# Mutating an antibody Fv against a Croceimicrobium DUF721 protein

The binder covers a mostly helical surface of a DUF721 domain-containing protein from Croceimicrobium. Two stretches of the target form this site, mixing lysines, an arginine and aspartates with leucines, methionines and a tyrosine.

Target sequence: MDRNNTFKLGDAIGAFLKGHQLEERFFEAILKADWRDLMGDKVADKTNDISLEKGCLILYMSSAPLRQQLRLKQSRMIDYLNQKIGRGREPIRKVLIR

Starting antibody Fv: VH: QVQLVQSGAEVKKPGASVKVSCKASGYTFTDYNISWVRQAPGQGLEWMGVIDGGGNTDYAQKLQGRVTMTTDTSTSTAYMELRSLRSDDTAVYYCARESKRGMDVWGQGTTVTVSS VL: DIQMTQSPSSLSASVGDRVTITCRASEDIGLGLSWYQQKPGKAPKLLIYAGDNLQTGVPSRFSGSGSGTDFTLTISSLQPEDFATYYCQQWLVGGTFGQGTKLEIK

Computed backbone of the complex, before any changes:
């Protein structure tokens, strides 16, 4: 039994069906924990909740003006977040701002 | 090759309006935002606003109410109109394509001079 | 709007020097900062995005660092072509530029 096996984020084949949801929960946890450090105080103060489902980052925000501003920056935000937390992968493919 | 070509220099009187054009070529126009940035003589860069492929805009707060940005997708051209001109609107006006990494392609600039 | 303050406003340096330019945001912007270079009579050029990532074709002597409110652009060994004006920009809320830092030959 390989109890001490090291998890490697690049092992996509071994993780495809079983680990894919675990990988997504891992990135979701990083996004939640680091959200203020990634997006700054103004965005974080108006973000009520974050979820990552099937590559879709869902942001629940309490400010209509800020939702409009971020919708104009979706492509830039996706690239930014994947670069900072994706660890060589692209866990975020689209953003939905609610 | 990706290119943004702006309309020529303009001289205007206070109270008038100016409309600067920015014609894009070498890429799919609606896939990228167009940002507008101006620079007064001897001064720094001032962000004016942005327009996306669907016509949605976000303007700098100080220009809200005086600026309108539009696009014509059939000609791949962005427009910026500034109304109620004042002498401190004298500047070089740039358009820039906003990629996922920032403003990566810029027009040559359009000088707008506001004087009586 | 988020205000961006650059320091110094101008700087004299010699070829081969290490130079540091700072940018301070009026509120925390995470890593949502870019750096631009502008030479006289030319449009600006993107150097660094997302705080510390070099744009394609930018020499490795340029580097960005910092997060939150305080950011730094460093040129490790100045070259003749680096004499220009440098601007920081936050892009997360609107797109505010700093006032610029003019880098001149000593």
């Amino acid at each position: 039994m390989d109890r001490n096996n090291t998890f490697k984020l690049g092992d996509a084949i071994g993780a495809f069906l079983k680990g894919h949801q675990l990988e997504e929960r891992f990135f979701e946890a990083i996004l939640k924990a680091d959200w203020r450090d990634l997006m700054g105080d103004k965005v974080a103060d108006k973000t009520n909740d974050i979820s990552l489902e099937k590559g879709c980052l869902i942001l629940y925000m309490s400010s209509a003006p800020l939702r409009q501003q971020l919708r104009l920056k979706q492509s830039r935000m996706i690239d930014y977040l994947n670069q900072k937390i994706g660890r060589g992968r692209e866990p975020i493919r689209k953003v939905l701002i609610r | 090759q990706v290119q943004l070509v702006q309309s020529g220099a303009e001289v205007k009187k206070p109270g008038a309006s100016v409309k600067v054009s920015c014609k894009a070529s070498g890429y799919t126009f609606t896939d990228y935002n167009i940002s507008w940035v101006r620079q007064a003589p001897g001064q720094g860069l001032e962000w004016m606003g942005v327009i996306d492929g669907g016509g949605n805009t976000d303007y700098a707060q100080k220009l809200q109410g005086r600026v309108t940005m539009t696009t014509d997708t059939s000609t791949s051209t962005a427009y910026m109109e500034l109304r109620s001109l004042r002498s401190d609107d004298t500047a070089v006006y740039y358009c820039a394509r906003e990629s996922k990494r920032g403003m990566d392609v810029w027009g040559q600039g359009t000088t707008v001079t506001v004087s009586s | 709007d988020i205000q961006m303050t650059q320091s110094p406003s101008s700087l004299s340096a010699s070829v081969g020097d290490r130079v540091t330019i700072t940018c301070r945001a009026s509120e925390d912007i995470g890593l949502g900062l870019s750096w631009y270079q502008q030479k006289p009579g030319k449009a600006p050029k993107l150097l660094i995005y997302a705080g510390d990532n070099l744009q394609t074709g930018v020499p490795s002597r340029f580097s960005g660092s910092g997060s939150g409110t305080d950011f730094t652009l460093t040129i490790s060994s100045l070259q003749p072509e680096d004499f220009a004006t440098y601007y920081c920009q936050q892009w997360l809320v609107g797109g505010t530029f700093g006032q610029g830092t003019k880098l001149e030959i000593k």

Every structure and effect described here comes from computational prediction, and none has been measured. Binder residues are marked heavy or light and numbered sequentially along each chain. Each variant is compared with the parent sequence, meaning the best design up to that point.

## Light A50G + light W91F

Does light A50G + light W91F weaken the modelled interaction?

Prediction: Yes, it weakens greatly.

In the parent, light A50 rests against target Y80 and hydrogen-bonds through its backbone to K84, while light W91 lies against target R76 and Y80. The variant cannot be placed reliably. Both mutations trim side chains around Y80, but their effects cannot be separated here.

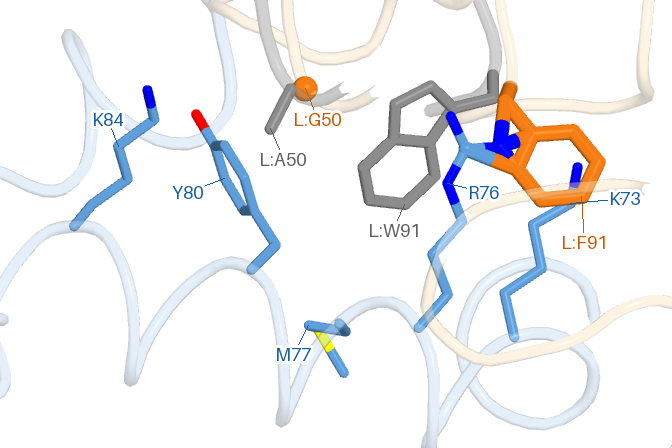
Light A50G + light W91F near target R76, Y80 and K84, with old side chains gray, new ones orange and target residues blue. In every panel, a dashed line is a polar contact in that particular model; the text follows the consensus of the predictions, so the two can differ.

## Light L92R

If we make light L92R, do we lose predicted affinity?

Prediction: Yes, affinity falls sharply.

Light L92 makes a nonpolar contact with target M39, and with arginine no dependable complex emerges. A long, charged side chain probably suits this greasy spot poorly, especially with target lysines nearby.

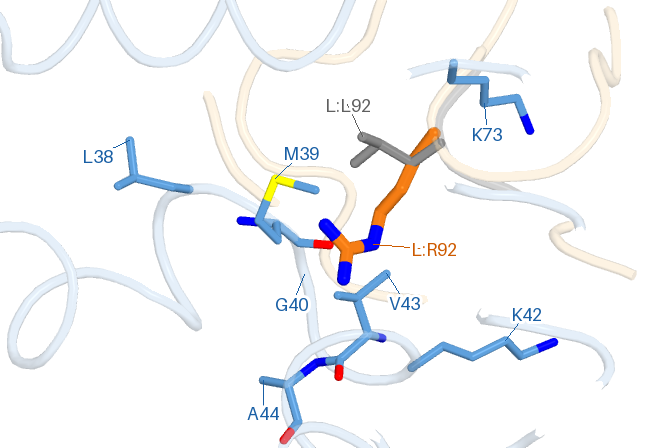
Light L92R, laid onto the earlier design's pose, near target M39, K42, V43 and K73.

## Light Y49G + light D52P

Is the light Y49G + light D52P variant expected to bind more strongly than the parent, or more weakly?

Prediction: Neither; it binds about equivalently.

Framework residue light Y49 only grazes target D79 and Q83, whereas glycine makes a backbone hydrogen bond to target R76. Proline gives up light D52's salt bridge with target K84. Elsewhere, heavy E98 gains a salt bridge with target K73, while light S34 and N53 lose hydrogen bonds to target R76 and K84, respectively. Gains and losses may cancel, and the parent is kept.

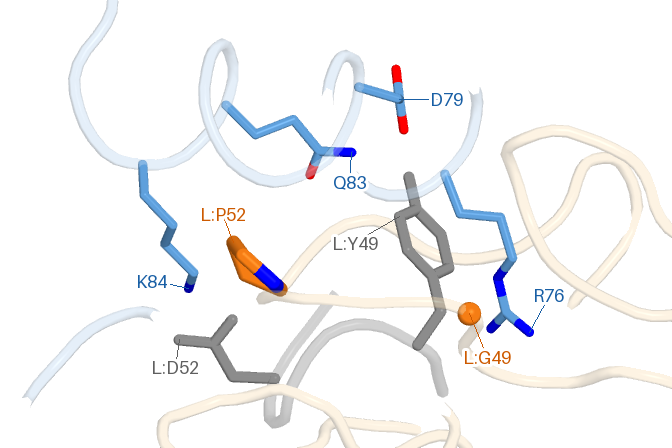
Light Y49G + light D52P near target R76, D79, Q83 and K84.

## Light N53L

Does light N53L make the binder hold the target better in the model?

Prediction: Yes, binding goes up.

Light N53 hydrogen-bonds to target Q83 and K84; leucine instead leans against Q83. Hydrogen bonds at an interface's edge compete with water, so covering the glutamine's methylene groups may be worth more. Light N53L joins the parent sequence.

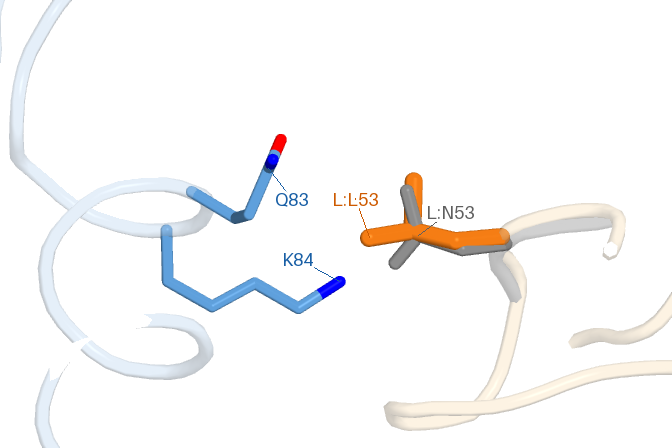
Light N53L beside target Q83 and K84.

## Heavy K100V + light L31W

Does heavy K100V + light L31W strengthen predicted binding?

Prediction: No, binding gets much weaker.

Heavy K100 touches target S75 and forms a salt bridge with D79. Light L31 sits against target Y80 and K84, with a backbone hydrogen bond to Y80. The variant's position on the target is uncertain. Losing the charge, crowding Y80 with tryptophan, or both could be responsible.

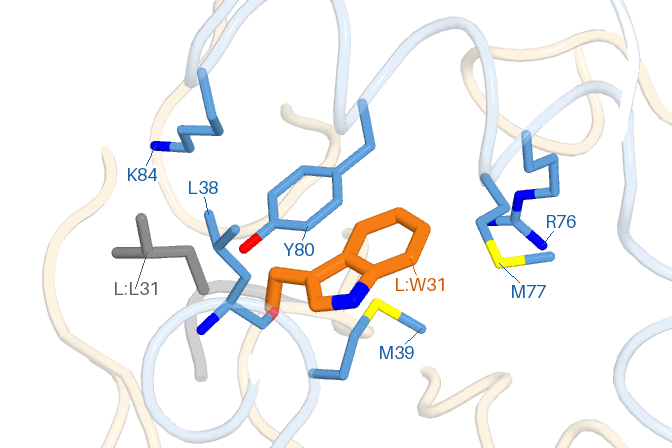
Light L31W near target L38, M39, Y80 and K84.

## Light D52N

Does light D52N weaken the computed interaction?

Prediction: No, it is essentially unaffected.

The salt bridge from light D52 to target K84 becomes a hydrogen bond. Together with the earlier proline variant, this suggests that the negative charge is dispensable here. The parent keeps its aspartate.

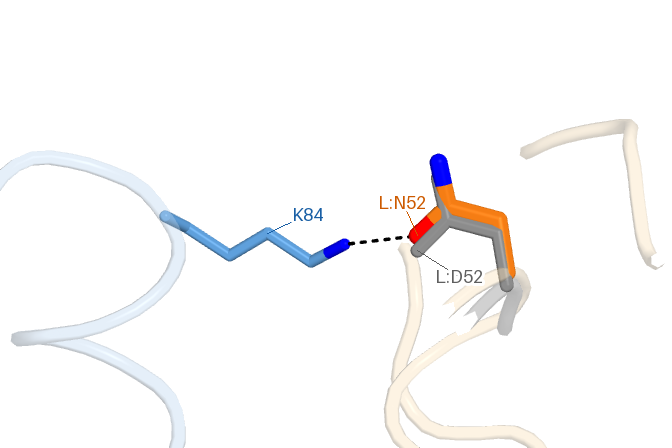
Light D52N beside target K84.

## Heavy S99G

If we make heavy S99G, do we lose modelled affinity?

Prediction: No, we gain it.

Serine and glycine both make only marginal contact with target R76. Light E27 gains packing against target K42, and heavy K100 loses its contact with target S75, but these shifts do not clearly explain the gain. Glycine may let the CDR-H3 loop settle more comfortably. Heavy S99G is carried forward.

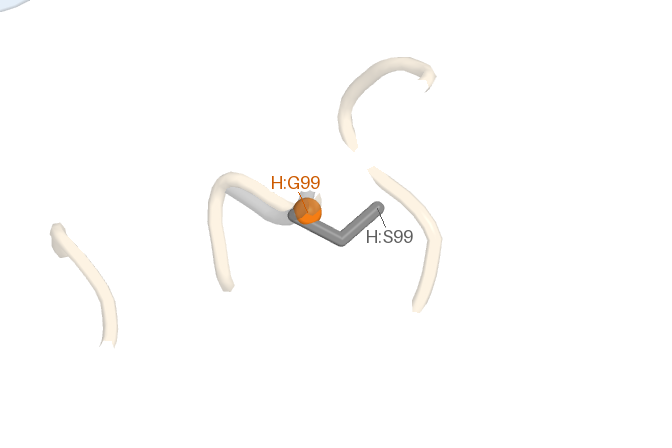
Heavy S99G, with no target residue close enough to be drawn.

## Light I29M

Which better describes the light I29M variant: a stronger predicted binder than the parent, or a weaker one?

Prediction: Neither; the two are comparable.

Both side chains merely skim target L38, M39 and G40. Light L31 gains a backbone hydrogen bond with target L38, and light E27 loses packing against target K42. One nonpolar residue seems to serve as well as the other, and isoleucine stays.

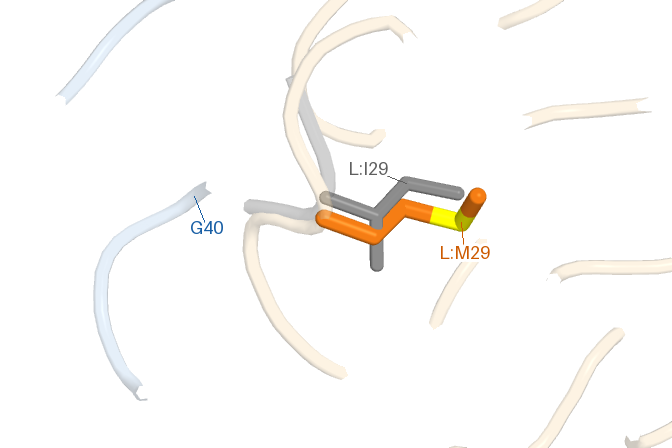
Light I29M near target G40.

## Light G32K

Is light G32K expected to make the binder bind better?

Prediction: No, it binds worse.

Light G32 has little contact with target Y80, while lysine reaches both Y80 and M39. Some contacts appear elsewhere, but light D28 loses its backbone hydrogen bond with target D41, and light S34 loses its bond to target R76. The added bulk and charge probably disturb the fit of CDR-L1.

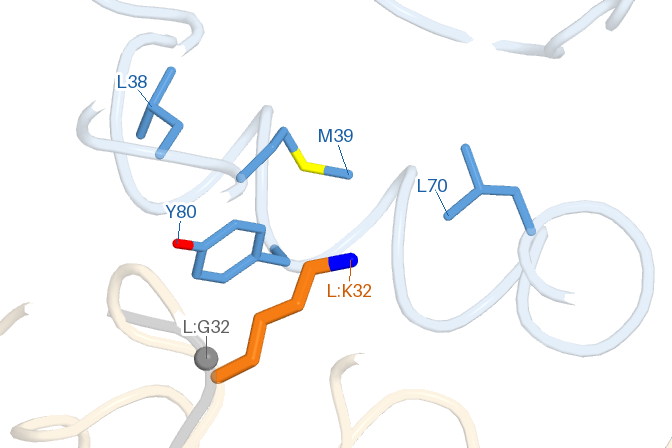
Light G32K near target L38, M39, L70 and Y80.

## Heavy E98W + light D28A

Does heavy E98W + light D28A strengthen binding in the model?

Prediction: No, binding is far weaker.

Heavy E98 forms a salt bridge with target R76, which tryptophan can only lie against. Light D28A removes a negative charge close to target D41 while keeping the backbone hydrogen bond to it. That looks harmless, so the lost salt bridge is the likelier cause, although neither mutation is tested alone.

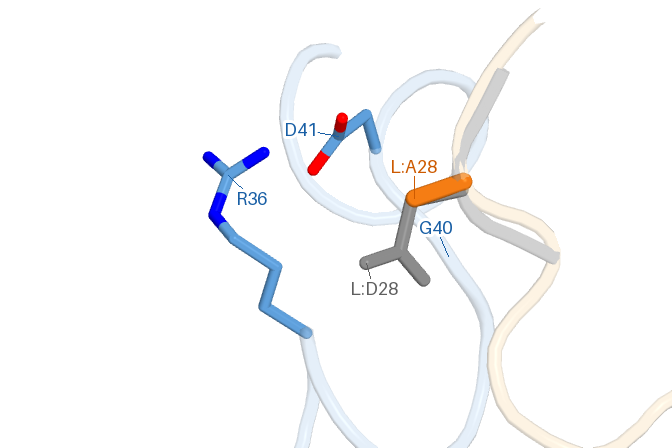
Light D28A near target R36, G40 and D41.

## Light W91Q

Does light W91Q weaken the predicted interaction?

Prediction: Yes, severely.

Light W91 spans target R76 and Y80. Glutamine still touches R76 and adds backbone hydrogen bonds to K73 and R76, but no longer reaches Y80. The light E27 salt bridge with target K42 and the light S34 bond to target R76 also disappear. New polar contacts apparently cannot replace a broad aromatic face.

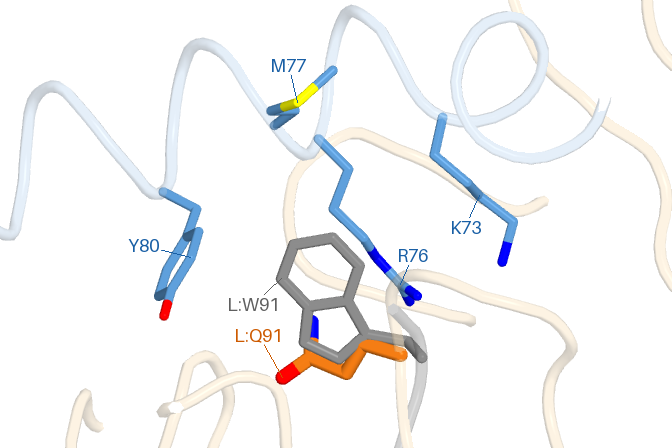
Light W91Q among target K73, R76, M77 and Y80.

## Light G32Y + light V93L

If we make light G32Y + light V93L, is affinity expected to drop?

Prediction: Yes, it drops steeply.

In the parent, light G32 brushes target Y80 and light V93 rests against target K42. Enlarging both leaves no trustworthy binding arrangement. Crowding at light 32 would fit the lysine result, but the leucine may contribute too.

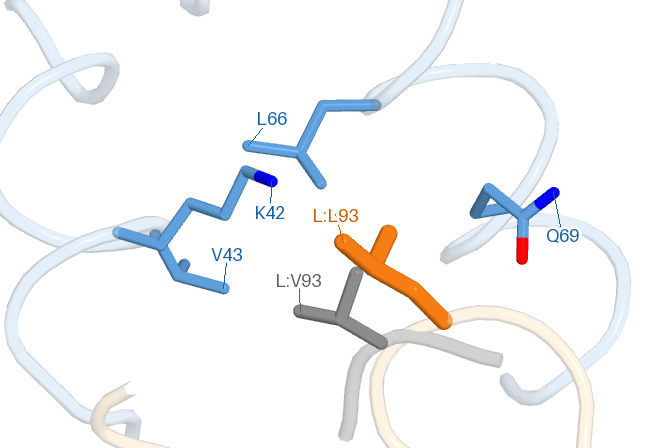
Light V93L near target K42, V43, L66 and Q69.

## Light G30Y

Is the light G30Y variant a stronger or a weaker binder than the parent in the model?

Prediction: A much weaker one.

Light G30 lies near target D37, L38, G40 and Y80, with little direct contact. With tyrosine, the binder finds no well-defined placement. There may be no room for a ring, or the loop may need a backbone shape that glycine allows.

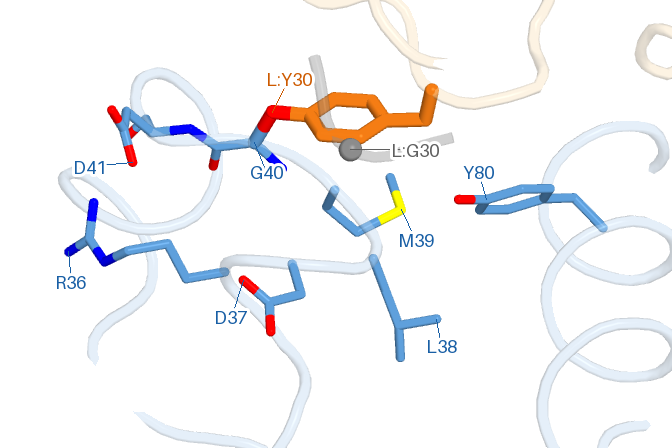
Light G30Y near target D37, L38, G40 and Y80.

## Heavy D52E

Does heavy D52E improve computed binding?

Prediction: No, binding stays about the same.

Aspartate and glutamate both rest against target L72. That contact involves no charge pairing, and an extra methylene seems to add little. The parent is unchanged.

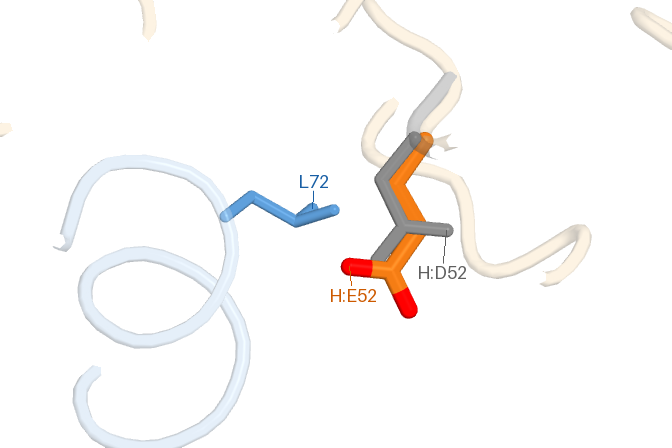
Heavy D52E beside target L72.

## Light W91F

Does light W91F alone strengthen predicted binding?

Prediction: No, binding gets weaker.

Phenylalanine keeps the contact with target R76 and adds a backbone hydrogen bond to K73, but loses Y80. It costs less than glutamine, suggesting that both aromatic character and ring size matter. The larger loss with light A50G + light W91F hints that the alanine matters too, though the parent differs there.

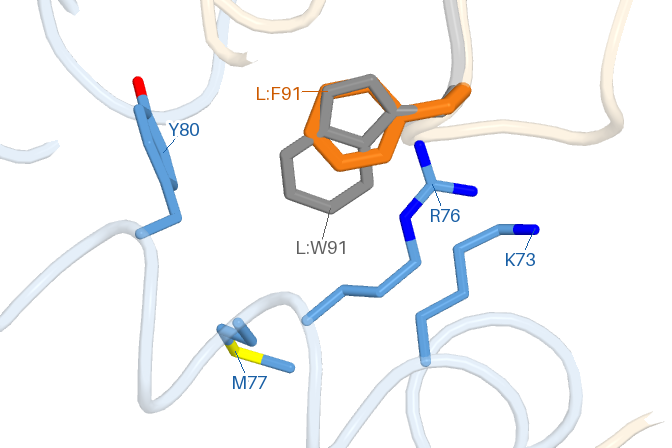
Light W91F among target K73, R76, M77 and Y80.

## Light S34R

Does light S34R weaken the modelled interaction?

Prediction: Yes, by a wide margin.

Light S34 hydrogen-bonds to target R76, and the variant yields no convincing complex. The light Y49G + light D52P variant loses that bond with no net cost, so the likelier problem is a bulky positive side chain facing the target's own arginine.

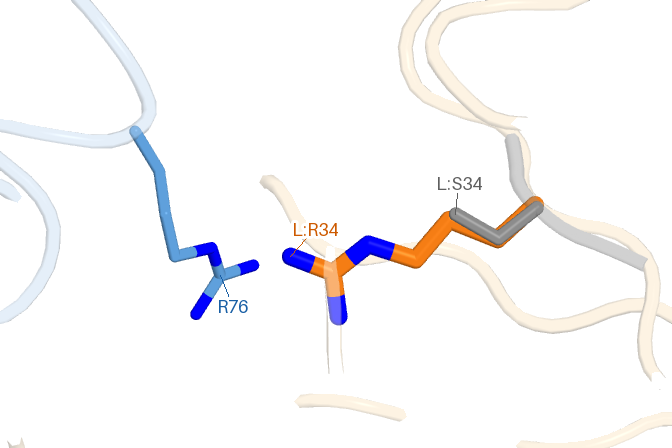
Light S34R beside target R76.

## Light L53Y

If we make light L53Y, do we lose predicted affinity?

Prediction: Yes, affinity falls.

Light L53 leans against target Q83. Tyrosine touches both Q83 and K84 and hydrogen-bonds to the Q83 backbone, so the local contacts do not explain the loss. As with asparagine, extra hydrogen bonding here brings no apparent advantage over leucine.

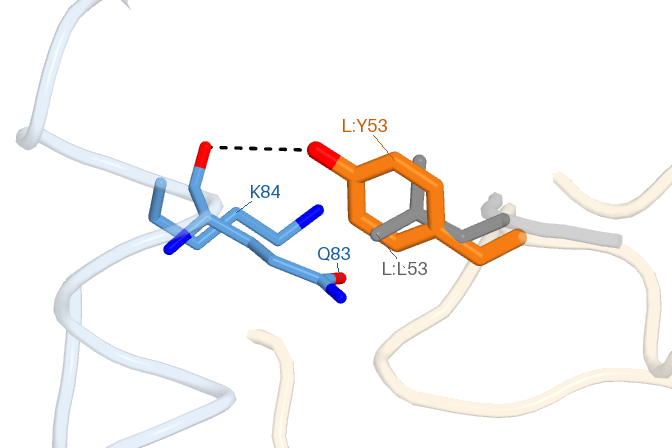
Light L53Y beside target Q83 and K84.

## Heavy N33P + light G51A

Is the heavy N33P + light G51A variant expected to be a stronger binder than the parent, or a weaker one?

Prediction: A stronger binder.

Heavy N33 hydrogen-bonds to the backbone of target L72, which proline only grazes. Light 51 has no persistent target contact as either glycine or alanine. These contacts do not account for the gain. Both mutations restrict backbone motion and may steady their loops, but neither can be credited alone. Both are carried forward.

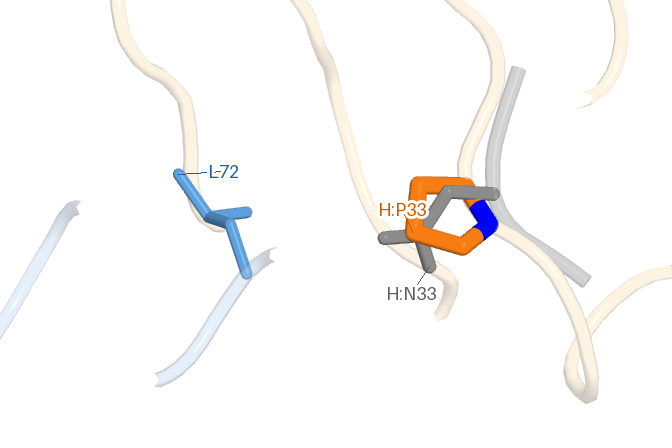
Heavy N33P beside target L72.

## The resulting design

The best design carries heavy N33P + heavy S99G + light G51A + light N53L. It is predicted to bind far better than the starting Fv, with a confidently modelled interface.

Final sequence: VH: QVQLVQSGAEVKKPGASVKVSCKASGYTFTDYPISWVRQAPGQGLEWMGVIDGGGNTDYAQKLQGRVTMTTDTSTSTAYMELRSLRSDDTAVYYCAREGKRGMDVWGQGTTVTVSS VL: DIQMTQSPSSLSASVGDRVTITCRASEDIGLGLSWYQQKPGKAPKLLIYAADLLQTGVPSRFSGSGSGTDFTLTISSLQPEDFATYYCQQWLVGGTFGQGTKLEIK

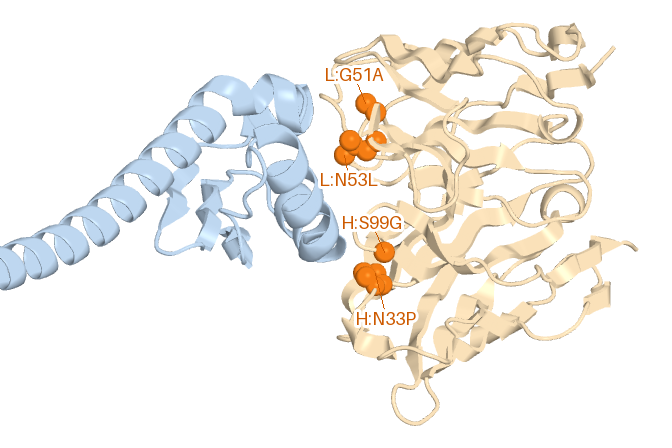
The whole final complex, with the target pale blue, the binder pale orange and side chains that differ from the start as orange spheres.

## What this target wants from a binder

The predictions favor a large aromatic residue at the center. In the final model, light W91 contacts target K73, R76, M77 and Y80, and both smaller replacements fare worse. Around it sit nonpolar side chains: light L31 and A50 against target Y80, light L92 against target M39, and light V93 against target K42 and L66. At the edge, light 53 does best as leucine against target Q83.

Charges complement the target. Heavy E98 pairs with target R76 and light E27 with target K42, while heavy K100 and R101 meet target D79, with R101 now supplying the salt bridge. None of these is tested alone. The charge at light 52 appears optional.

The predictions also favor keeping light G30, G32 and S34 small, and avoiding arginine at light 34 and 92. Added contacts are no guarantee of improvement, and some gains come at loop positions that hardly meet the target: glycine at heavy 99, and proline at heavy 33 together with alanine at light 51.